Designing a minibinder against an addiction module antidote protein

The target is a bacterial addiction module antidote protein, the antitoxin half of a toxin-antitoxin pair. Its binding site is mostly helical, with alanines, leucines and tyrosines among charged residues, many of them acidic.

Target sequence: MSKKPKAAVSHYDCEVAELRADRELAVEYLKAAMESLDNPDDRAAGLLALRTVADAHGGLGAVAAEAGISRESLYRTLSANGNPTLKTLLAVLKAVGMKLSVEPEHHAAA

Starting minibinder, 68 residues: SEKELLEEGMAFAAGSMSKFLLSKHILKRDVRETGEDTPEKREKIAIYKQKVKEYAELFFELEDLYNQ

In silico complex, binder last:
Amino acid sequence: MSKKPKAAVSHYDCEVAELRADRELAVEYLKAAMESLDNPDDRAAGLLALRTVADAHGGLGAVAAEAGISRESLYRTLSANGNPTLKTLLAVLKAVGMKLSVEPEHHAAA
Amino acid sequence: SEKELLEEGMAFAAGSMSKFLLSKHILKRDVRETGEDTPEKREKIAIYKQKVKEYAELFFELEDLYNQ
């Protein structure tokens, strides 16, 4: 018997499973991802976080279909140096049941 | 295989990045909602932000190797 069953869950698999099972958590995670995109220093991490959400909610193939692009294109645009189109971003949000909106930036004490 | 080892490292880095990113977000939200902005919370937020950056960088390095 050379083939064995999957025995362990990686950190990534664990995070994806939690996001998939808990929609409120996925919403918070998506908010964190969007905040990271807003900061150039954190943008690459934000793109990776969007990929994680897309994987958790429908998978990259289904999100890519919603965005009207190939799975490979979605993967590349949600990579370190990616620059997703508005359409792609909206498709990821839709996968979690979210829509794009704007809020005034918090006016911390100057 | 080498590709399998890289996939495992990438999964570890992405999972770790995600955990710290969520922890940072939740703590920042807590500070905004309660107004309790303590030195301890600011230090934790800074640590989480640095961890996110470190694991994101690790992921990218492994991904570059994976795609060679």

Every structure and outcome here is computed, with predicted complexes judged at the interface and nothing measured. Each mutant is built on the baseline, the best design so far, and its mutations carry forward only if it ranks higher.

Q: Relative to the starting design, would L21V be expected to raise or lower binding?

A: Lower it, most likely. Leu21, on the binder's first helix, rests against the target's Tyr29 and Ala32. Valine keeps those partners but may fill the space less well, and binder His25 stops packing against target Glu28.

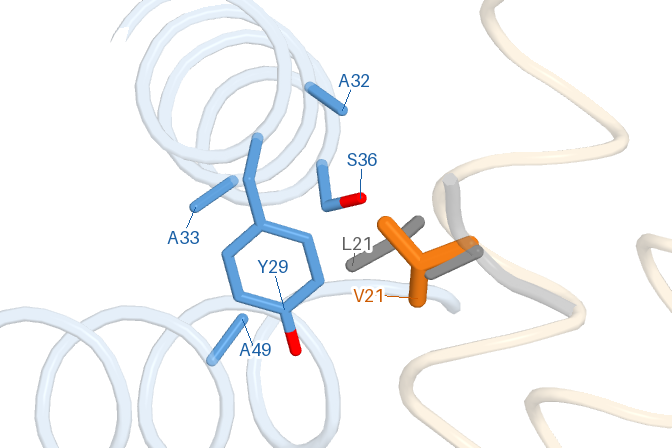
L21V, with the old side chain gray, the new one orange and target residues including Tyr29 and Ala32 blue. Each close-up shows one of several predicted models, with close polar atoms joined by dashes; the discussion ignores those that don't recur across predictions.

Q: Does L21G reduce predicted affinity?

A: Yes, sharply. The complex can no longer be modelled with confidence. Glycine removes the side chain that meets target Tyr29 and Ala32, and may also destabilize the helix.

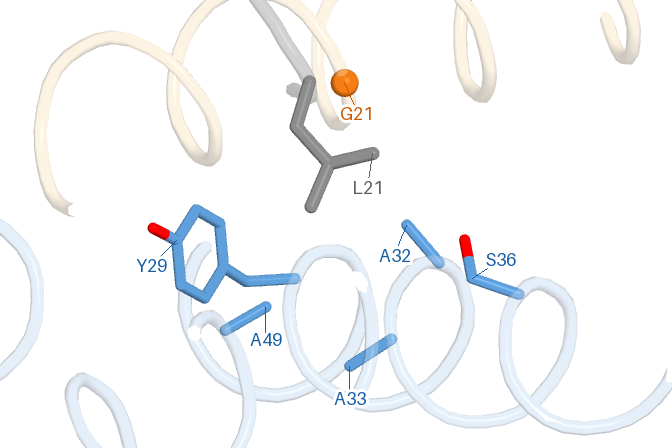
L21G beside target Tyr29, Ala32 and Ala33.

Q: What is the verdict on L22F+H25M: tighter, looser or the same?

A: Looser, as modelled. On the first helix, Leu22 touches target Leu25, Glu28 and Tyr29, while phenylalanine keeps only Leu25. Methionine gives up His25's hydrogen bond to target Glu28 and its contact with Lys31. Either mutation could be responsible.

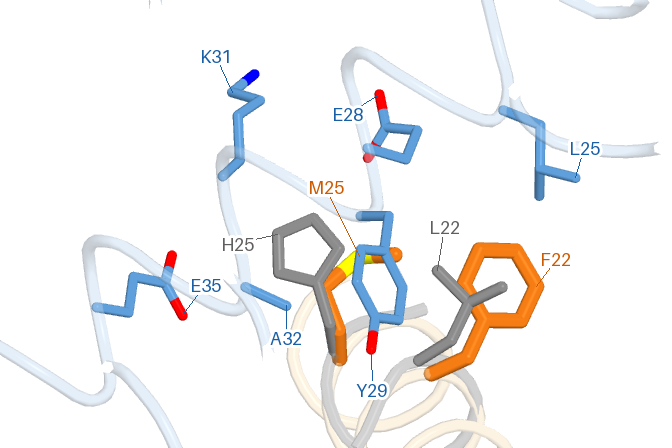
L22F+H25M with target Leu25, Glu28, Tyr29 and Ala32.

Q: Does V52M reduce the binder's affinity?

A: No, predicted affinity increases. Val52, on the second helix, only grazes target Ala45. The longer methionine settles against Ala45 and Asp42, probably filling a gap. Binder Lys53 also meets target Asp41, though Leu22 loses target Glu28. This mutant becomes the baseline.

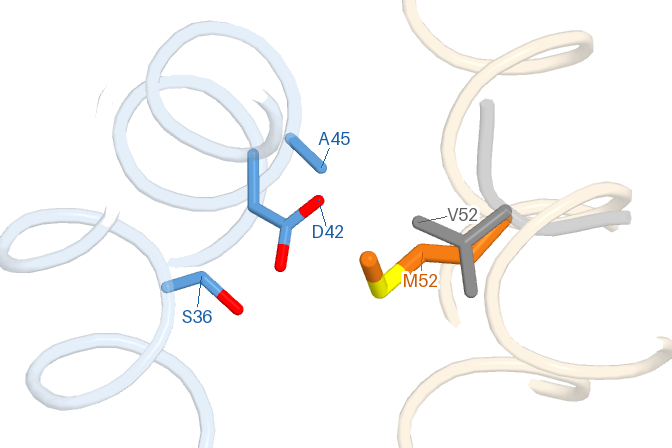
V52M near target Ser36, Asp42 and Ala45.

Q: Would F12L+K19D be expected to raise or lower binding?

A: Raise it, most likely. On the first helix, Leu12 touches target His11 as phenylalanine does. Lys19 merely brushes target His11 and Glu15, whereas aspartate hydrogen-bonds to His11, and binder Lys28 gains a salt bridge with target Glu35. These gains may outweigh placing a negative charge near Glu15. Both mutations join the baseline, with their separate shares unknown.

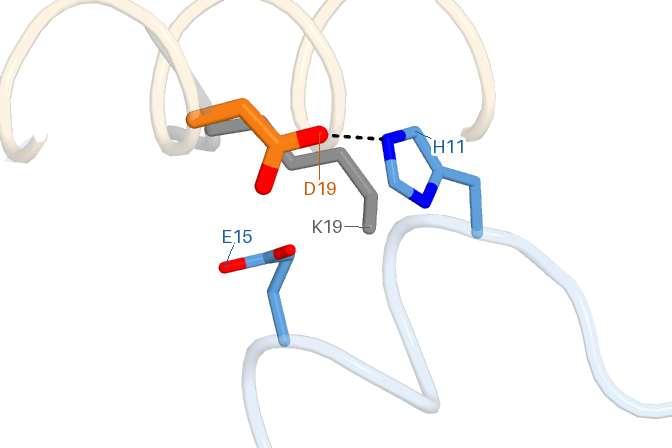
K19D with target His11 and Glu15.

Q: Does L22N+M52I reduce computed affinity?

A: Yes, greatly. Polar Asn22 trades leucine's packing against target Leu25 and Tyr29 for a glancing touch on Leu25. Ile52 loses target Asp42 and hardly reaches Ala45, much like valine. Thinner packing on both helices is the likely cause.

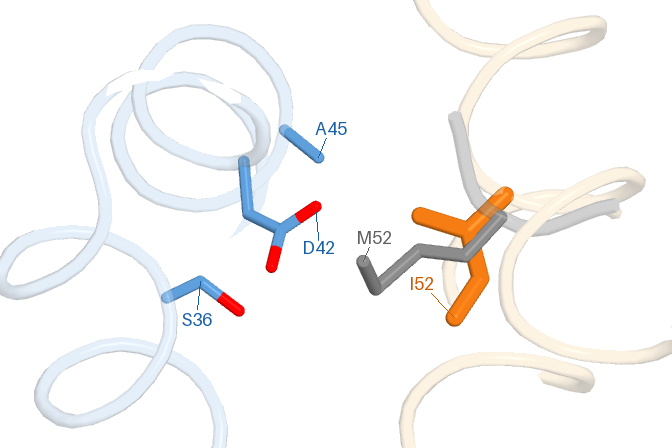
M52I near target Ser36, Asp42 and Ala45.

Q: Is binding tighter, looser or the same with L21E+F59L?

A: Far looser, by prediction. Glu21 leaves target Tyr29, touching Ala32 and Ala45 and hydrogen-bonding to Ser36. On the second helix, Leu59 keeps phenylalanine's contact with target Leu48. The backbone hydrogen bond between binder Ala11 and target Tyr12 disappears. A charge in mostly nonpolar surroundings is plausibly costly, but F59L may contribute.

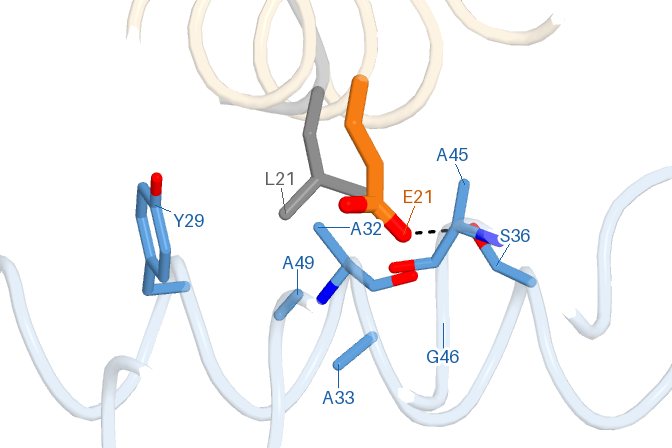
L21E among target Tyr29, Ala32, Ser36 and Ala45.

Q: Does A14Q+A56F reduce affinity?

A: Yes, modelled affinity drops steeply. Binder Ala14 sits against target Tyr12, and Ala56 against target Ala45. Glutamine adds target Leu48 and a hydrogen bond to Thr52, and phenylalanine adds Ala44. Yet the Ala11 backbone bond breaks and Leu12 leaves target His11, suggesting that the extra bulk spoils a close fit.

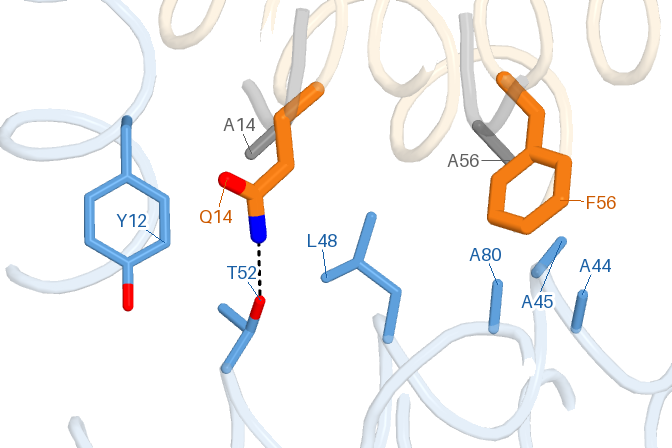
A14Q+A56F with target Tyr12, Ala44, Ala45 and Thr52.

Q: Against the baseline, should F60M raise or lower binding?

A: Lower it greatly, the prediction says. Phe60, on the second helix, nestles among target Ala44, Leu48, Ser79 and Ala80. Methionine retains only Ala80, and contacts with target His11 and Tyr12 are lost elsewhere. The broad ring seems better suited to this pocket between helix and loop.

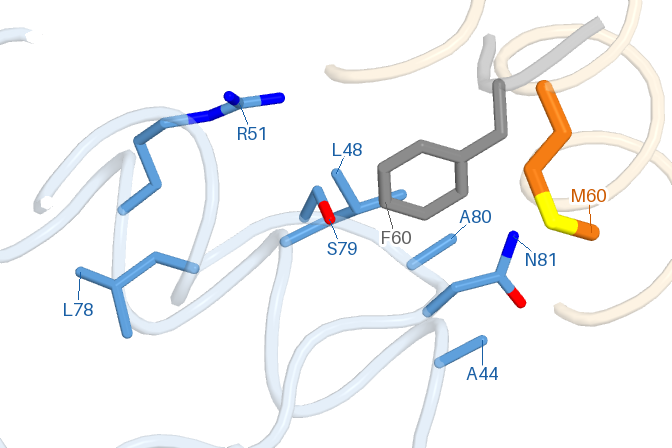
F60M among target Ala44, Leu48, Ser79 and Ala80.

Q: Does H25F reduce predicted affinity?

A: No, it stays about the same. Binder His25 hydrogen-bonds to target Glu28 and touches Ala32. Phenylalanine instead lies along Lys31, Ala32 and Glu35, while binder Lys24 forms a salt bridge with Glu35. Gains and losses apparently cancel, and the baseline keeps histidine.

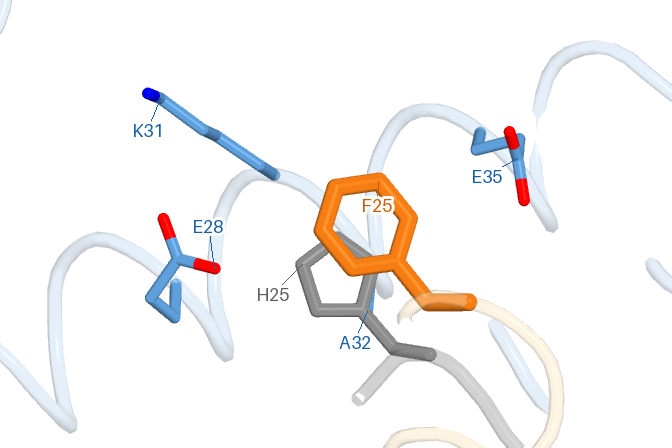
H25F beside target Glu28, Lys31, Ala32 and Glu35.

Q: Tighter, looser or the same for M52F?

A: Much looser, as computed. The ring keeps target Ala45 but loses Asp42, and the Ala11 backbone bond goes too. Taken with valine and isoleucine, this suggests that the position needs flexibility as well as reach.

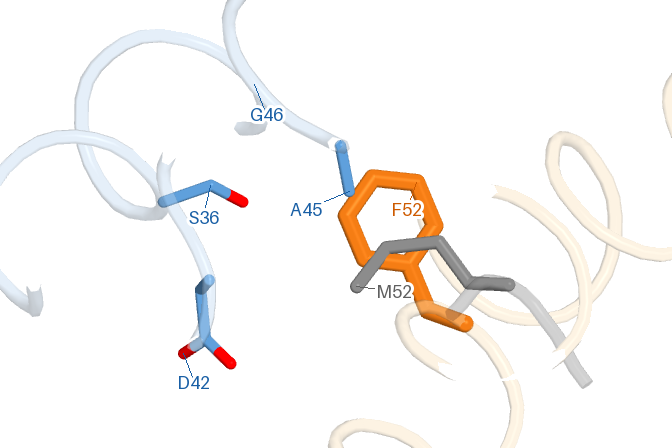
M52F near target Asp42, Ala45 and Gly46.

Q: Does M17W reduce affinity for the target?

A: Yes, predicted affinity falls a long way. Met17, on the first helix, fits against target Ala45, Leu48 and Ala49. Tryptophan swaps Ala49 for His11 and hydrogen-bonds to Tyr29, but the binder shifts and loses contacts with target Tyr12. The ring is probably too large for the original arrangement.

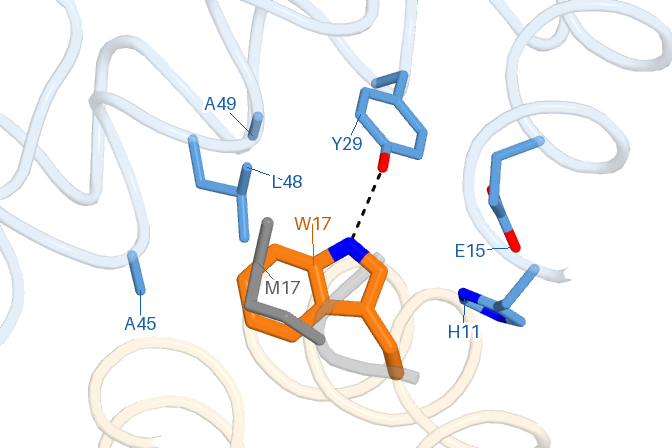
M17W with target His11, Tyr29, Ala45 and Leu48.

Q: Would S18N+E63D be expected to raise or lower binding?

A: Lower it, most likely. On the first helix, Asn18 still touches target Tyr29 but loses serine's hydrogen bond to it and the contact with Glu15. On the second, Asp63 preserves the salt bridge to target Arg51 and the hydrogen bond to Tyr75, without glutamate's packing against that tyrosine. The two effects cannot be separated.

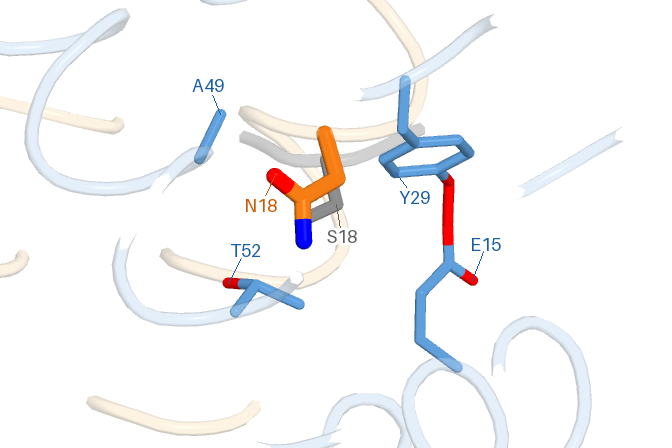
S18N near target Glu15 and Tyr29.

Q: Does I26F reduce modelled affinity?

A: No, it raises it. Ile26, on the first helix, has no consistent contact with the target. Phenylalanine reaches target Leu25 and Glu28, presumably burying more surface without disturbing other contacts. I26F joins the baseline.

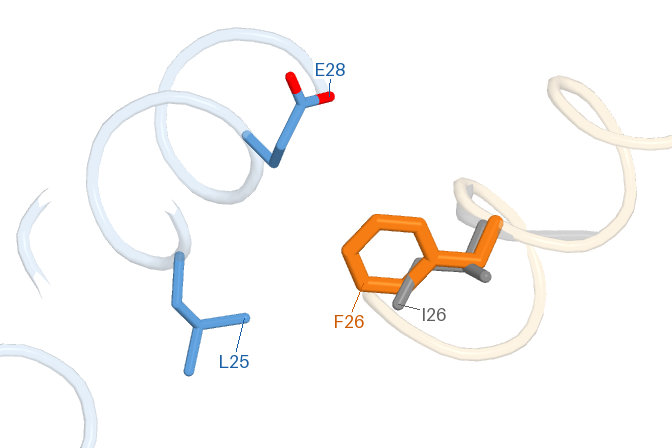
I26F beside target Leu25 and Glu28.

Q: What is the verdict on L12F+E63F: tighter, looser or the same?

A: Looser, by prediction. Phe12 only skims target His11, where leucine sits firmly. Phe63 still touches target Tyr75 but cannot make glutamate's hydrogen bond to it or the salt bridge to Arg51. Both losses may matter.

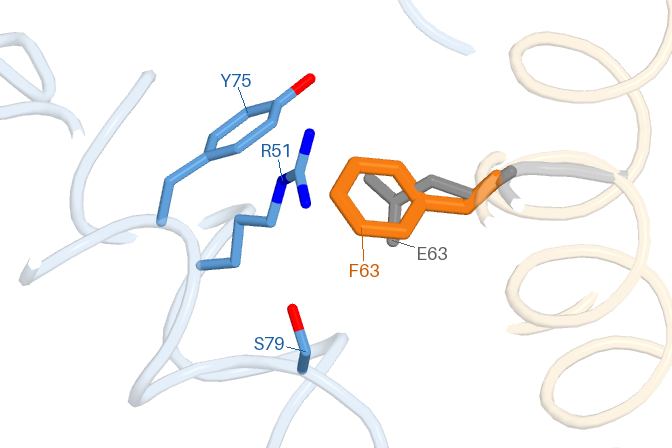
E63F with target Arg51, Tyr75 and Ser79.

Q: Does S18D reduce the binder's affinity?

A: Yes, computed affinity plunges. Serine's contacts with target Glu15 and Tyr29 vanish, and aspartate finds no stable partner. The binder shifts, bringing its Tyr55 against target His11 and Leu48. Repulsion from Glu15, on top of a larger side chain, is a plausible cause.

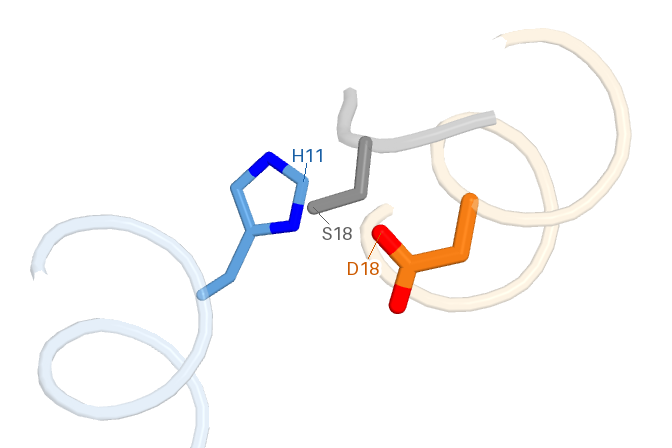
S18D with target His11, the old binder overlaid on the new pose.

Q: Would L22F alone be expected to raise or lower binding?

A: Lower it, most likely. Phenylalanine meets target Leu25 and Tyr29 just as leucine does, so local contacts do not explain the result. The Ala11 backbone bond is lost, perhaps because the ring nudges the helix.

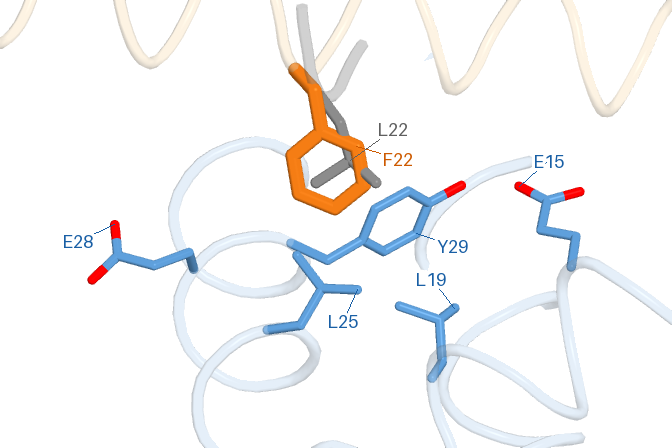
L22F among target Leu25, Glu28 and Tyr29.

Q: Does A56L+E63I reduce predicted affinity?

A: Yes, severely. Leu56 touches target Ala44 in place of Ala45, and Ile63 loses glutamate's links to target Arg51 and Tyr75. Contacts with target His11 and Tyr12 also go. Crowding at 56 and missing polar bonds at 63 could each contribute.

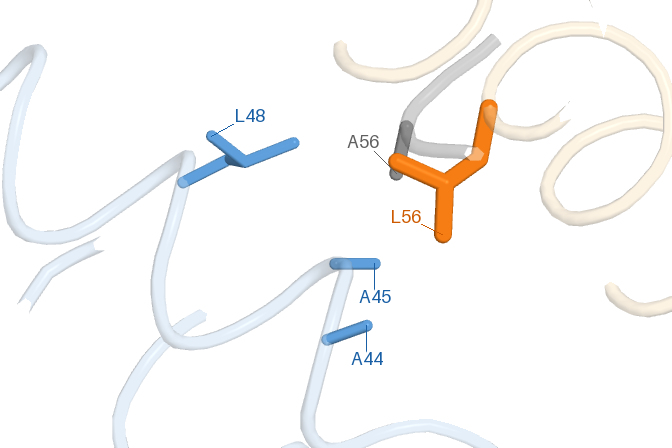
A56L near target Ala44, Ala45 and Leu48.

The best design in the series carries F12L+K19D+I26F+V52M. Its interface is modelled with confidence, and its predicted binding ranks far above that of the start.

Final sequence: SEKELLEEGMALAAGSMSDFLLSKHFLKRDVRETGEDTPEKREKIAIYKQKMKEYAELFFELEDLYNQ

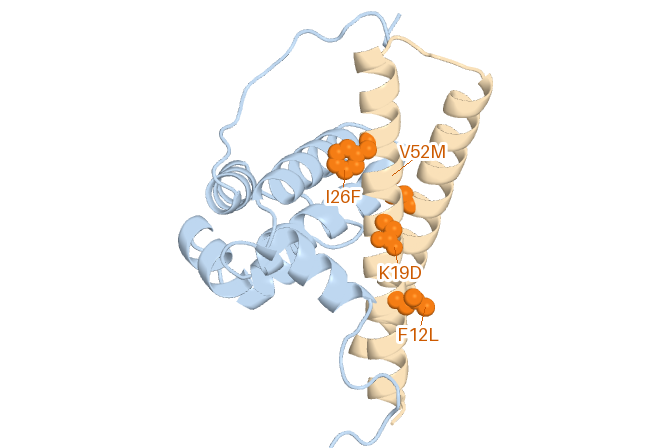
The final complex, with the target pale blue, the binder pale orange and side chains that differ from the start as orange spheres.

What does this target want from a binder? The predictions favor well-fitted nonpolar side chains: Leu21, Leu22 and Phe26 along the target stretch from Leu25 to Ala32, and Met17, Met52 and Phe60 along the stretch from Asp42 to Ala49. Leu12 and Phe59 add packing, and alanine looks safest at 14 and 56, though these positions change only in double mutants.

Among polar residues, the predictions favor a small Ser18 bonded to target Tyr29 and, on evidence from double mutants, Asp19 facing target His11 and Glu63 facing target Arg51 and Tyr75. Binder position 25 accepts histidine or phenylalanine.

They argue against shrinking Leu21, placing an acid at 18 or probably 21, putting rings at 17, 22 or 52, and giving up the ring at 60. Many lower-ranked mutants lose the backbone bond between binder Ala11 and target Tyr12, even when the mutation lies far away, so a new contact is best judged alongside what it displaces.